# Designing a minibinder against an AfsR/SARP family regulator

The target is an AfsR/SARP family transcriptional regulator from an unclassified Streptomyces.

Target sequence: MGSNEPGSAAGLELRRGCGGYLLDVPSGRVDVHRFRRLFDQARAADRTDAERVLMLREALGLWRGEPLAGLAGAWVERTRHSWGQQRIEAVLAWSEAELRVGKPNGVIGMLDGLVAEHPLVEPLTVALMRALHAAGRSPEALACFADLQKRLVE

Starting binder sequence: MTPEEEKEEIGRELKARDEEEEDPEDLEEEYALYALKLLRYLASEKKDPDETISFNEVARFVKKYLSEERMGAFFEVFQNLPIRQ

The predicted pose of the binder on its target:
């Protein structure tokens, strides 16, 4: 089980490390670090699928709309792209874990939206197909696959 | 020092470092210090002491003072923050 570091002085300090100073901040204090920690923990080999589901749901819940909304610049665009890729990876891991614990209906809505946003990212469409099938909606899964085949041929 | 004076000091320090010709990688320790001061300032403004700090808040503050080139170097500090379990 993970735990939050309780901190004195709000748990924010500098520490001397082997190669210099370390910025010693609880991993849950800043949203992007909390996301990365939860995602990494969910991928650890010693986690059950139920634990992965809880960690990934929390990680994805940290997303509050477009990253860096209202900001512009080359660094901003590169960062937005990088985080978007990380979000997709987390959604795929989340959907897989939810299916393994028998809860396909909970992932279909988010996957449907992401496939619409990223129609050529095949793993998202495959994840949606698997969720639809697991939910007993095989005709919709077949339609989803057929639509993907048409997009890739064109 | 009042919160407003602390905010202004952090901004002034960031701007001063942005105007130096040093390699951004040579500023890693200073960026870590400024990141710490900024996080403490942002944390002090939260009504709930356990409320998370949004990366957007940090980026919005820093962008006012650092050039595009230095934004990446500064935020490498954030991506390499130690994890305390």
């Amino acid at each position: 089980m993970g735990s939050n570091e309780p901190g004195s002085a709000a748990g924010l300090e500098l520490r001397r490390g082997c190669g210099g100073y370390l910025l010693d901040v609880p991993s849950g204090r800043v949203d992007v670090h909390r996301f990365r920690r939860l995602f990494d923990q969910a991928r650890a080999a010693d986690r059950t699928d139920a634990e992965r589901v809880l960690m990934l749901r929390e990680a994805l819940g940290l997303w509050r709309g477009e990253p860096l909304a209202g900001l512009a610049g080359a660094w901003v665009e590169r960062t937005r792209h990088s985080w978007g890729q990380q979000r997709i990876e987390a959604v795929l891991a989340w959907s897989e874990a939810e299916l393994r614990v028998g809860k396909p209906n909970g992932v279909i809505g988010m996957l449907d939206g992401l496939v619409a946003e990223h129609p050529l990212v095949e793993p998202l469409t495959v994840a949606l197909m698997r969720a639809l099938h697991a939910a007993g909606r095989s005709p919709e899964a077949l339609a989803c696959f057929a639509d993907l085949q048409k997009r890739l041929v064109e | 020092m009042t919160p407003e004076e602390e905010k202004e000091e952090i901004g002034r320090e960031l701007k001063a470092r942005d105007e130096e010709e040093e390699d951004p990688e040579d500023l890693e320790e200073e960026y870590a210090l400024y990141a710490l001061k900024l996080l403490r300032y942002l944390a002090s403004e939260k009504k709930d002491p356990d409320e998370t700090i949004s990366f957007n808040e940090v980026a919005r503050f820093v962008k006012k003072y650092l050039s595009e080139e230095r934004m990446g170097a500064f935020f490498e500090v954030f991506q390499n923050l130690p994890i305390r379990q």

Every structure here is a prediction, and every effect comes from comparing modelled interfaces, not from measurement.

## 1. p.Gly72Val

Gly72, in the binder's helix 4, only grazes the target's Trp75. The mutation is predicted to be neutral and is not kept. Valine does pack against the tryptophan, but an added hydrophobic contact need not improve a design.

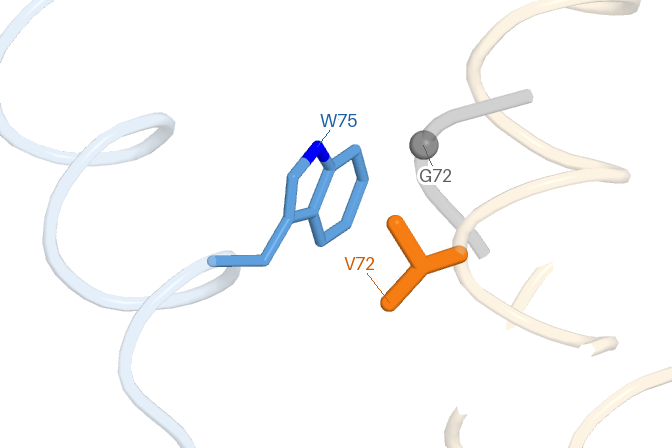
p.Gly72Val beside target Trp75, with the old side chain gray, the new one orange and the target's residues blue. Here and below, any dashes link polar atoms that lie close in one sampled model; only those that persist from model to model count as bonds in the text.

## 2. p.Ile53Gln/p.Glu68Leu

The binder's loop residue Ile53 pairs its backbone with target Arg29 and Asp31 and packs against Arg29. Glu68, in helix 4, lies against target Gly73 and hydrogen-bonds to the backbone of Trp75. This mutant ranks far lower and is discarded. It has no reliable modelled pose, so its contacts cannot be read, and neither mutation can be singled out.

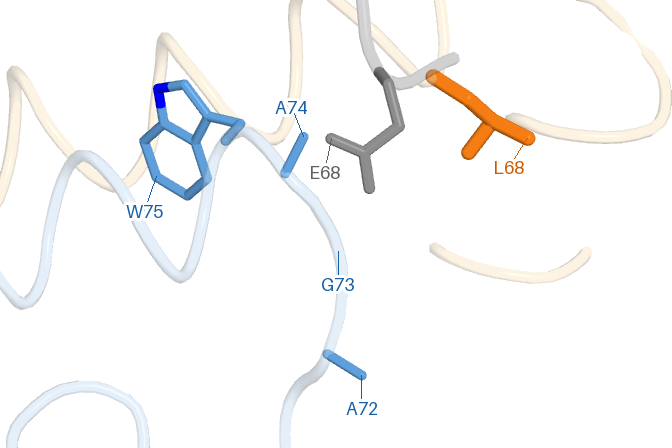
p.Glu68Leu laid onto the earlier pose, near target Ala72, Gly73, Ala74 and Trp75.

## 3. p.Ser54Thr

Ser54, in the binder loop before helix 3, brushes target Asp31. The modelled interface improves, making this the best design so far. Threonine packs against Asp31, and the binder's Thr52 and Phe55 also gain packing. The extra methyl group probably fills space while preserving a hydroxyl suited to this polar spot.

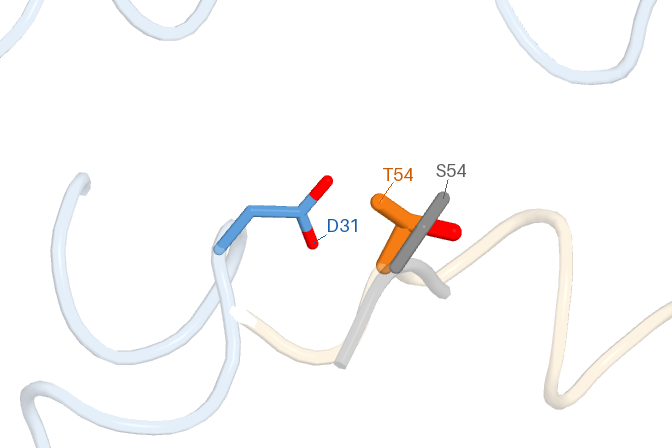
p.Ser54Thr beside target Asp31.

## 4. p.Glu68Asp/p.Arg84Met

Binder Glu68 now packs against target Gly73 and hydrogen-bonds to the backbone of Ala74 and Trp75, while Arg84, in the binder's tail, scarcely reaches target Leu23. The ranking is essentially unchanged, and neither mutation is kept. The shorter aspartate only skims Glu68's partners, and methionine finds no steady contact. Retaining the negative charge at 68 may be enough.

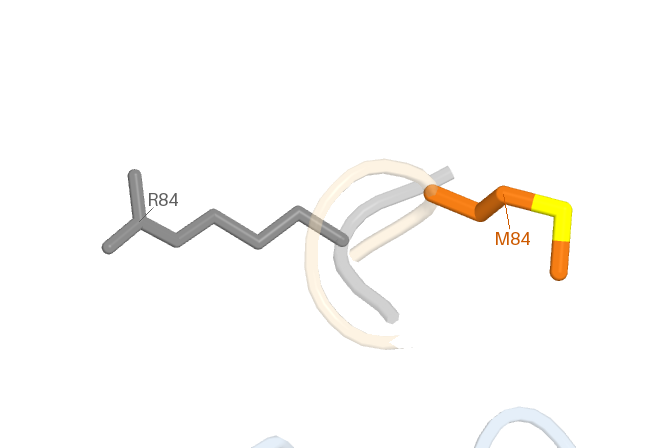
p.Arg84Met, with the old binder laid onto the new pose and no target residue close enough to draw.

## 5. p.Glu68Lys

This mutation reverses the charge of the binder glutamate that contacts target Gly73, Ala74 and Trp75. It is predicted to destabilize the complex and is dropped. Lysine makes only glancing contact with target Ala72 and Trp75, and binder Lys63 loses its hydrogen bond to Ala72. A carboxylate can accept hydrogen bonds from backbone NH groups and lysine's amine cannot, which may explain the loss.

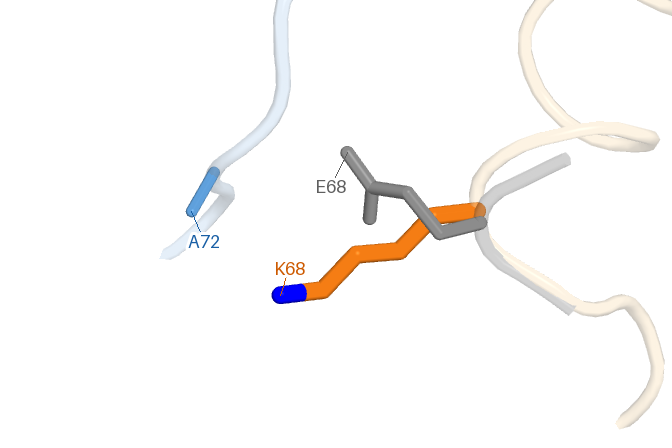
p.Glu68Lys near target Ala72, with the old binder laid onto the new pose.

## 6. p.Thr52Ile

The binder's loop residue Thr52 rests against target Val30 and Asp31. The mutant ranks about level, so threonine stays. Isoleucine keeps these contacts and reaches target Arg34, but binder contacts with target Ala72, Gly73 and Trp75 fall away, perhaps cancelling any benefit.

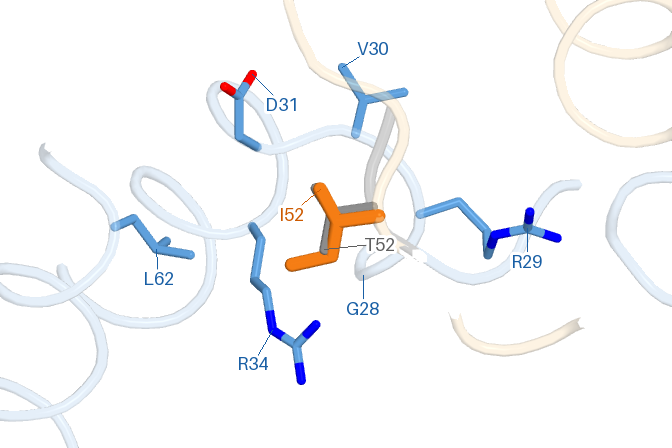
p.Thr52Ile among target residues including Val30, Asp31 and Arg34.

## 7. p.Ala43Val/p.Glu68Ala

Ala43, in the binder's helix 2, lightly touches target Arg29, and Glu68 holds the target's Gly73–Trp75 segment. The result is a large predicted loss, and the pair is rejected. Valine packs against target Leu12 and Arg29, but Ala68 hardly reaches Trp75, and binder Thr52, Asn56 and Ala59 lose packing. This mutant alone cannot apportion the damage.

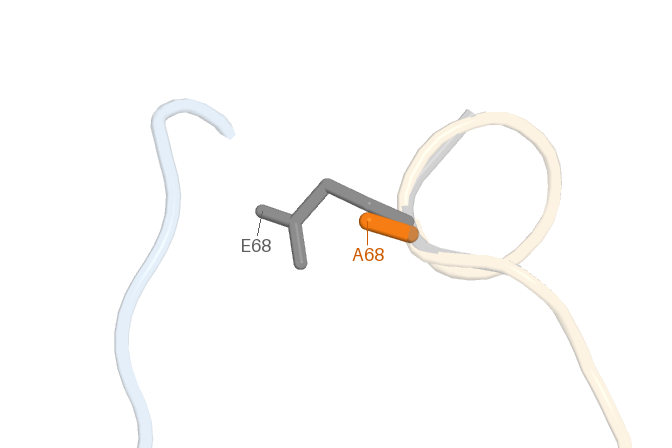
p.Glu68Ala, with the old binder laid onto the new pose and no target residue within drawing range.

## 8. p.Arg60Glu

From the binder's helix 3, Arg60 hydrogen-bonds to the backbone of target Ala69. The modelled interface deteriorates, and arginine is retained. Glutamate only grazes target Ala69 and Leu71, and binder Phe55 and Ala59 no longer pack against Trp75. Arginine can donate a hydrogen bond to a backbone carbonyl, which a carboxylate would probably repel.

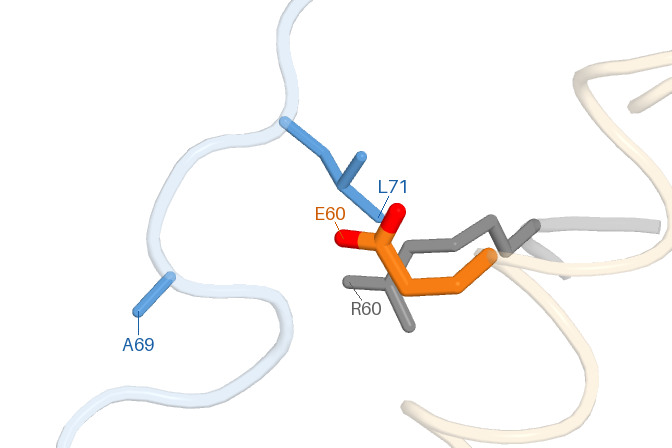
p.Arg60Glu beside target Ala69 and Leu71.

## 9. p.Ile83Ala

Ile83, in the binder's tail, packs against target Pro26, Ser27 and His33. Truncating it is predicted to be neutral, and the mutation is not adopted. Alanine has no lasting contact, but binder Pro82 takes over Ser27 and His33. The tail seems flexible enough to compensate.

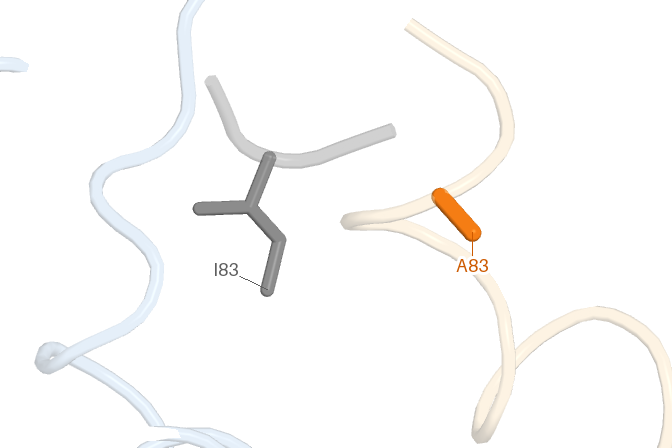
p.Ile83Ala, with the old binder laid onto the new pose and no target residue near enough to show.

## 10. p.Glu68Ala

Here binder Glu68, the partner of target Gly73, Ala74 and Trp75, becomes alanine with no accompanying change. The mutation is predicted to be deleterious and is discarded. The backbone hydrogen bonds vanish, leaving only slight contact with Trp75, which again points to the carboxylate's value. The loss is smaller than in mutant 7, suggesting that Val43 added to the damage there.

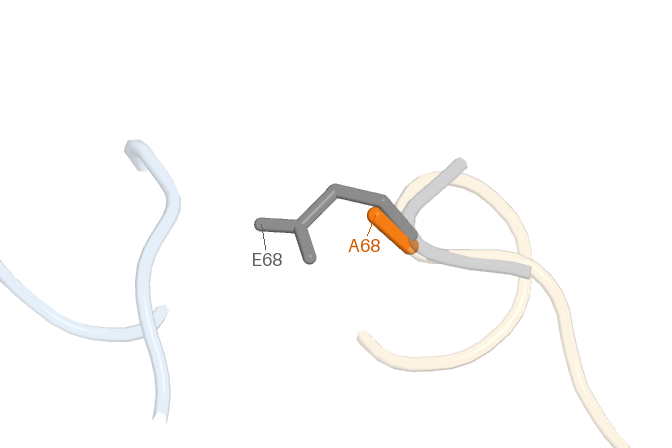
p.Glu68Ala alone, with the old binder laid onto the new pose and no target residue close enough to draw.

## 11. p.Leu33Ile/p.Lys37Thr

Leu33 and Lys37, in the binder's helix 2, have no steady target contact in the best design so far. The mutant ranks lower and is set aside. Ile33 packs against target Leu14 and Thr37 stays out of contact, while helix 3 loses contacts with target Leu68, Ala72 and Trp75. Both new residues are β-branched and might disturb their helix, but the contacts do not establish a cause.

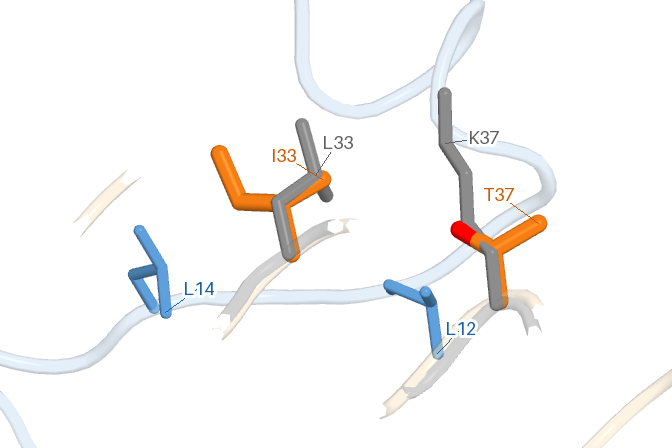
p.Leu33Ile/p.Lys37Thr near target Leu12 and Leu14, with the old binder laid onto the new pose.

## 12. p.Leu36Glu

Binder Leu36, also in helix 2, just brushes target Val25. Glutamate brings a predicted loss, so leucine stays. The new side chain finds no steady partner, and the binder shifts its pose. Repulsion from the nearby target Asp24 is one possible reason.

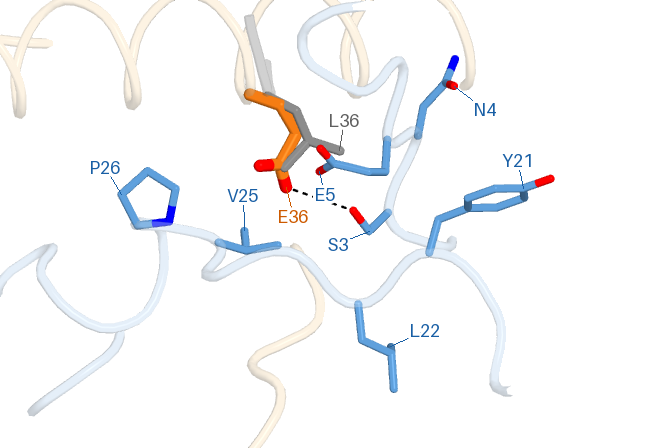
p.Leu36Glu near target residues including Tyr21, Leu22, Val25 and Pro26.

## 13. p.Phe55Leu/p.Ile83Leu

Phe55, in the binder's helix 3, hydrogen-bonds through its backbone to target Asp31 and packs against Val32, Leu68, Trp75, Thr79 and Trp83. Binder Ile83 lies on target Pro26, Ser27 and His33. Together the mutations are predicted to stabilize the complex, and both enter the best design so far.

Leu55 keeps only Asp31, Val32 and Leu68. Leu83 trades Pro26 for Val30, and binder Arg84 gains a backbone hydrogen bond to target Ser27. A smaller residue at 55 may seat more easily, or the tail may fit better, but this mutant cannot separate the two.

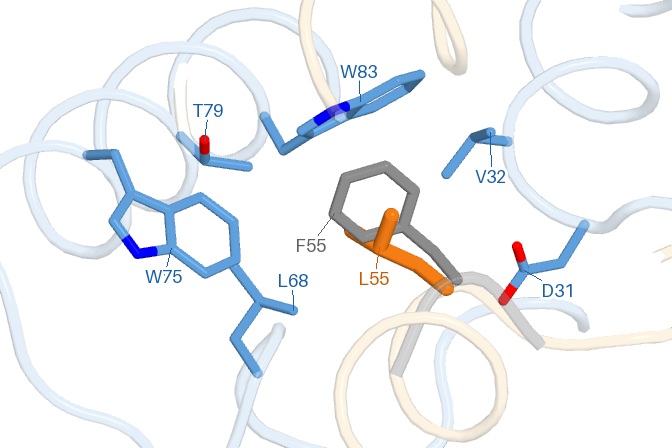
p.Phe55Leu among target Asp31, Val32, Leu68, Trp75, Thr79 and Trp83.

## 14. p.Gln79Leu

In the binder's helix 4, Gln79 hydrogen-bonds to target Trp83 and, through its backbone, to target Arg36. No appreciable change is predicted, and glutamine remains. Leucine preserves the backbone bond and exchanges the Trp83 bond for packing against target Val32, apparently an even trade.

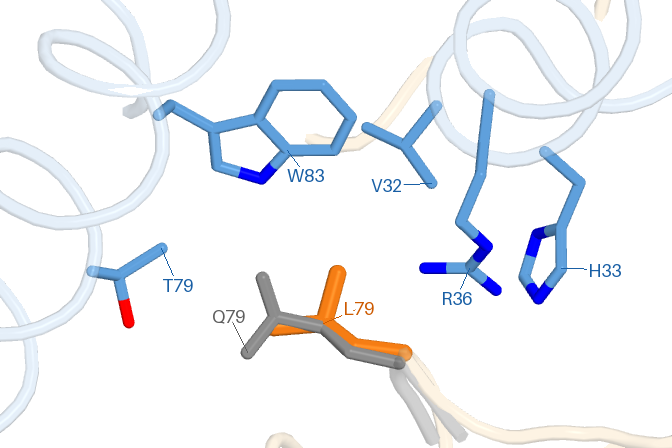
p.Gln79Leu among target Val32, His33, Arg36, Thr79 and Trp83.

## 15. p.Glu68Ile/p.Leu83Ile

Binder Glu68 now hydrogen-bonds to the backbone of target Ala74, and Leu83 packs against target Ser27, Val30 and His33. The modelled interface deteriorates, so neither mutation is carried forward. Ile68 bonds to target Trp75 only through its backbone, Ile83 misses Val30, and binder Arg84 loses its bond to Ser27. Removing the acid fits the earlier losses at 68, though the reversion at 83 may contribute.

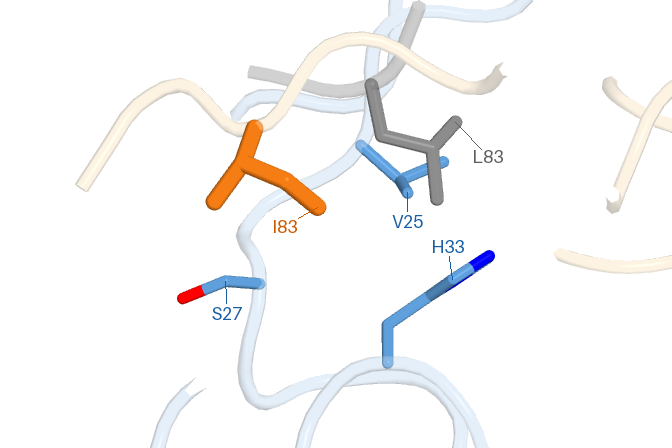
p.Leu83Ile near target Val25, Ser27 and His33, with the old binder laid onto the new pose.

## 16. p.Pro82Tyr

Pro82, in the binder's tail, makes only marginal contact with target Leu22. The mutation is predicted to be neutral and is not kept. Tyrosine packs against target Arg15, Tyr21 and Leu22 and pairs its backbone with Tyr21 and Leu23. These contacts do not explain the unchanged ranking.

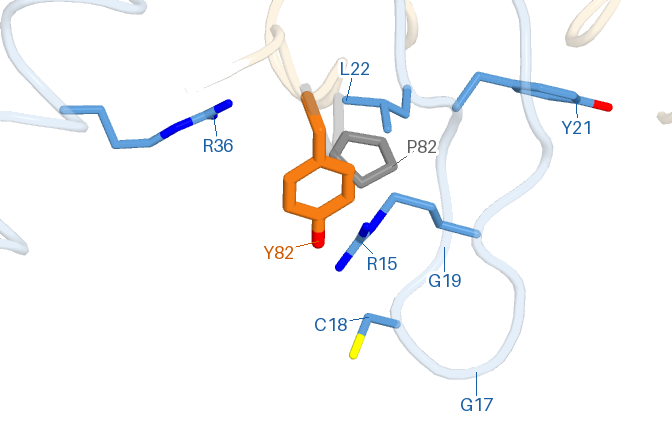
p.Pro82Tyr among target residues including Arg15, Tyr21 and Leu22.

## 17. p.Leu36Arg

Binder Leu36 now only skims target Tyr21 from helix 2. Arginine gives a predicted gain and joins the best design so far. It forms a salt bridge with target Asp24, and the binder's terminal Gln85 gains contact with target Arg37. Since glutamate here ranked lower, charge complementarity is the likely reason.

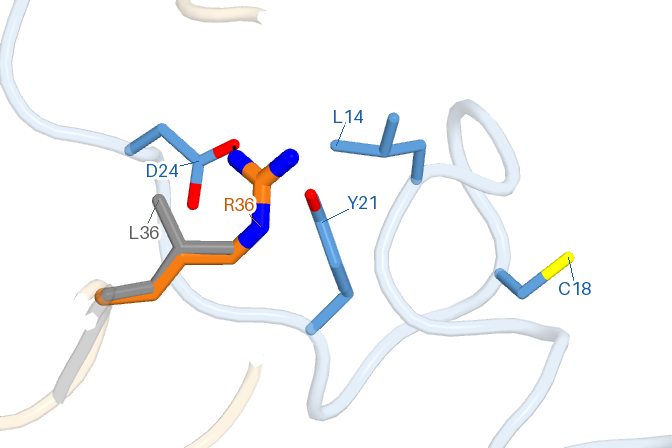
p.Leu36Arg near target Leu14, Cys18, Tyr21 and Asp24.

## 18. p.Ile53Val

The binder's loop residue Ile53 pairs its backbone with target Arg29 and Asp31. The mutant ranks about the same, and isoleucine stays. Valine preserves the pairing, although binder Gln85 loses its hydrogen bond to target Arg37. Either β-branched side chain probably supports the extended backbone needed here.

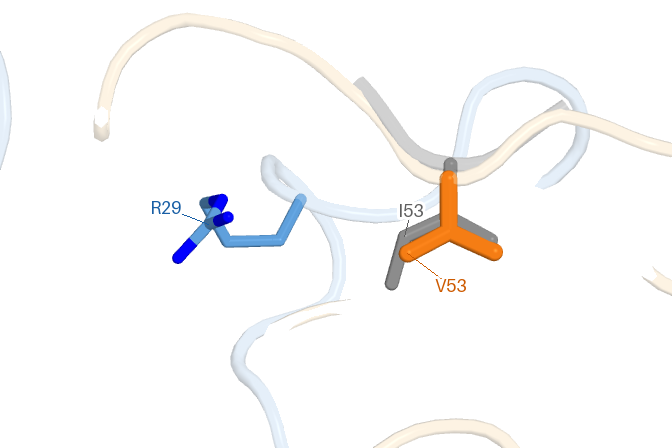
p.Ile53Val beside target Arg29, with the old binder laid onto the new pose.

## What the predictions favor

The best design overall is mutant 17, which carries p.Leu36Arg/p.Ser54Thr/p.Phe55Leu/p.Ile83Leu. It ranks far higher than the start, and its interface is predicted with confidence.

Final binder sequence: MTPEEEKEEIGRELKARDEEEEDPEDLEEEYALYARKLLRYLASEKKDPDETITLNEVARFVKKYLSEERMGAFFEVFQNLPLRQ

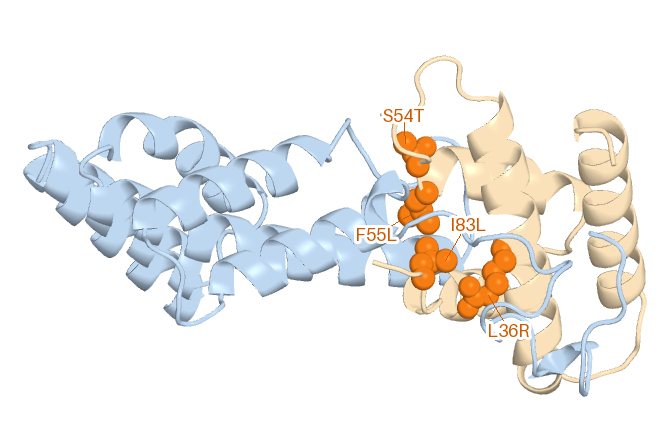
The final complex, with the target pale blue, the binder pale orange and side chains that differ from the start as orange spheres.

The modelled interface centres on binder residues 49–55, whose backbone hydrogen-bonds to target Arg29 and Asp31. The predictions favor isoleucine or valine at 53 and threonine at 54. Leucine at 55, against target Val32 and Leu68, and leucine at 83, against Ser27 and His33, are supported as a pair. Binder Met71 and Phe75 cover target Trp75, though neither was varied.

Around this core, the predictions favor arginine at binder position 36, facing target Asp24, and an acid at 68, beside the target's Gly73–Trp75 segment. They disfavor glutamate at 36 or 60, lysine or a nonpolar residue at 68, and the isoleucine–threonine pair at 33 and 37. Extra packing at 52, 72, 79 or 82 brings no predicted gain, so matching charge and preserving backbone hydrogen bonds appear to matter more than adding bulk.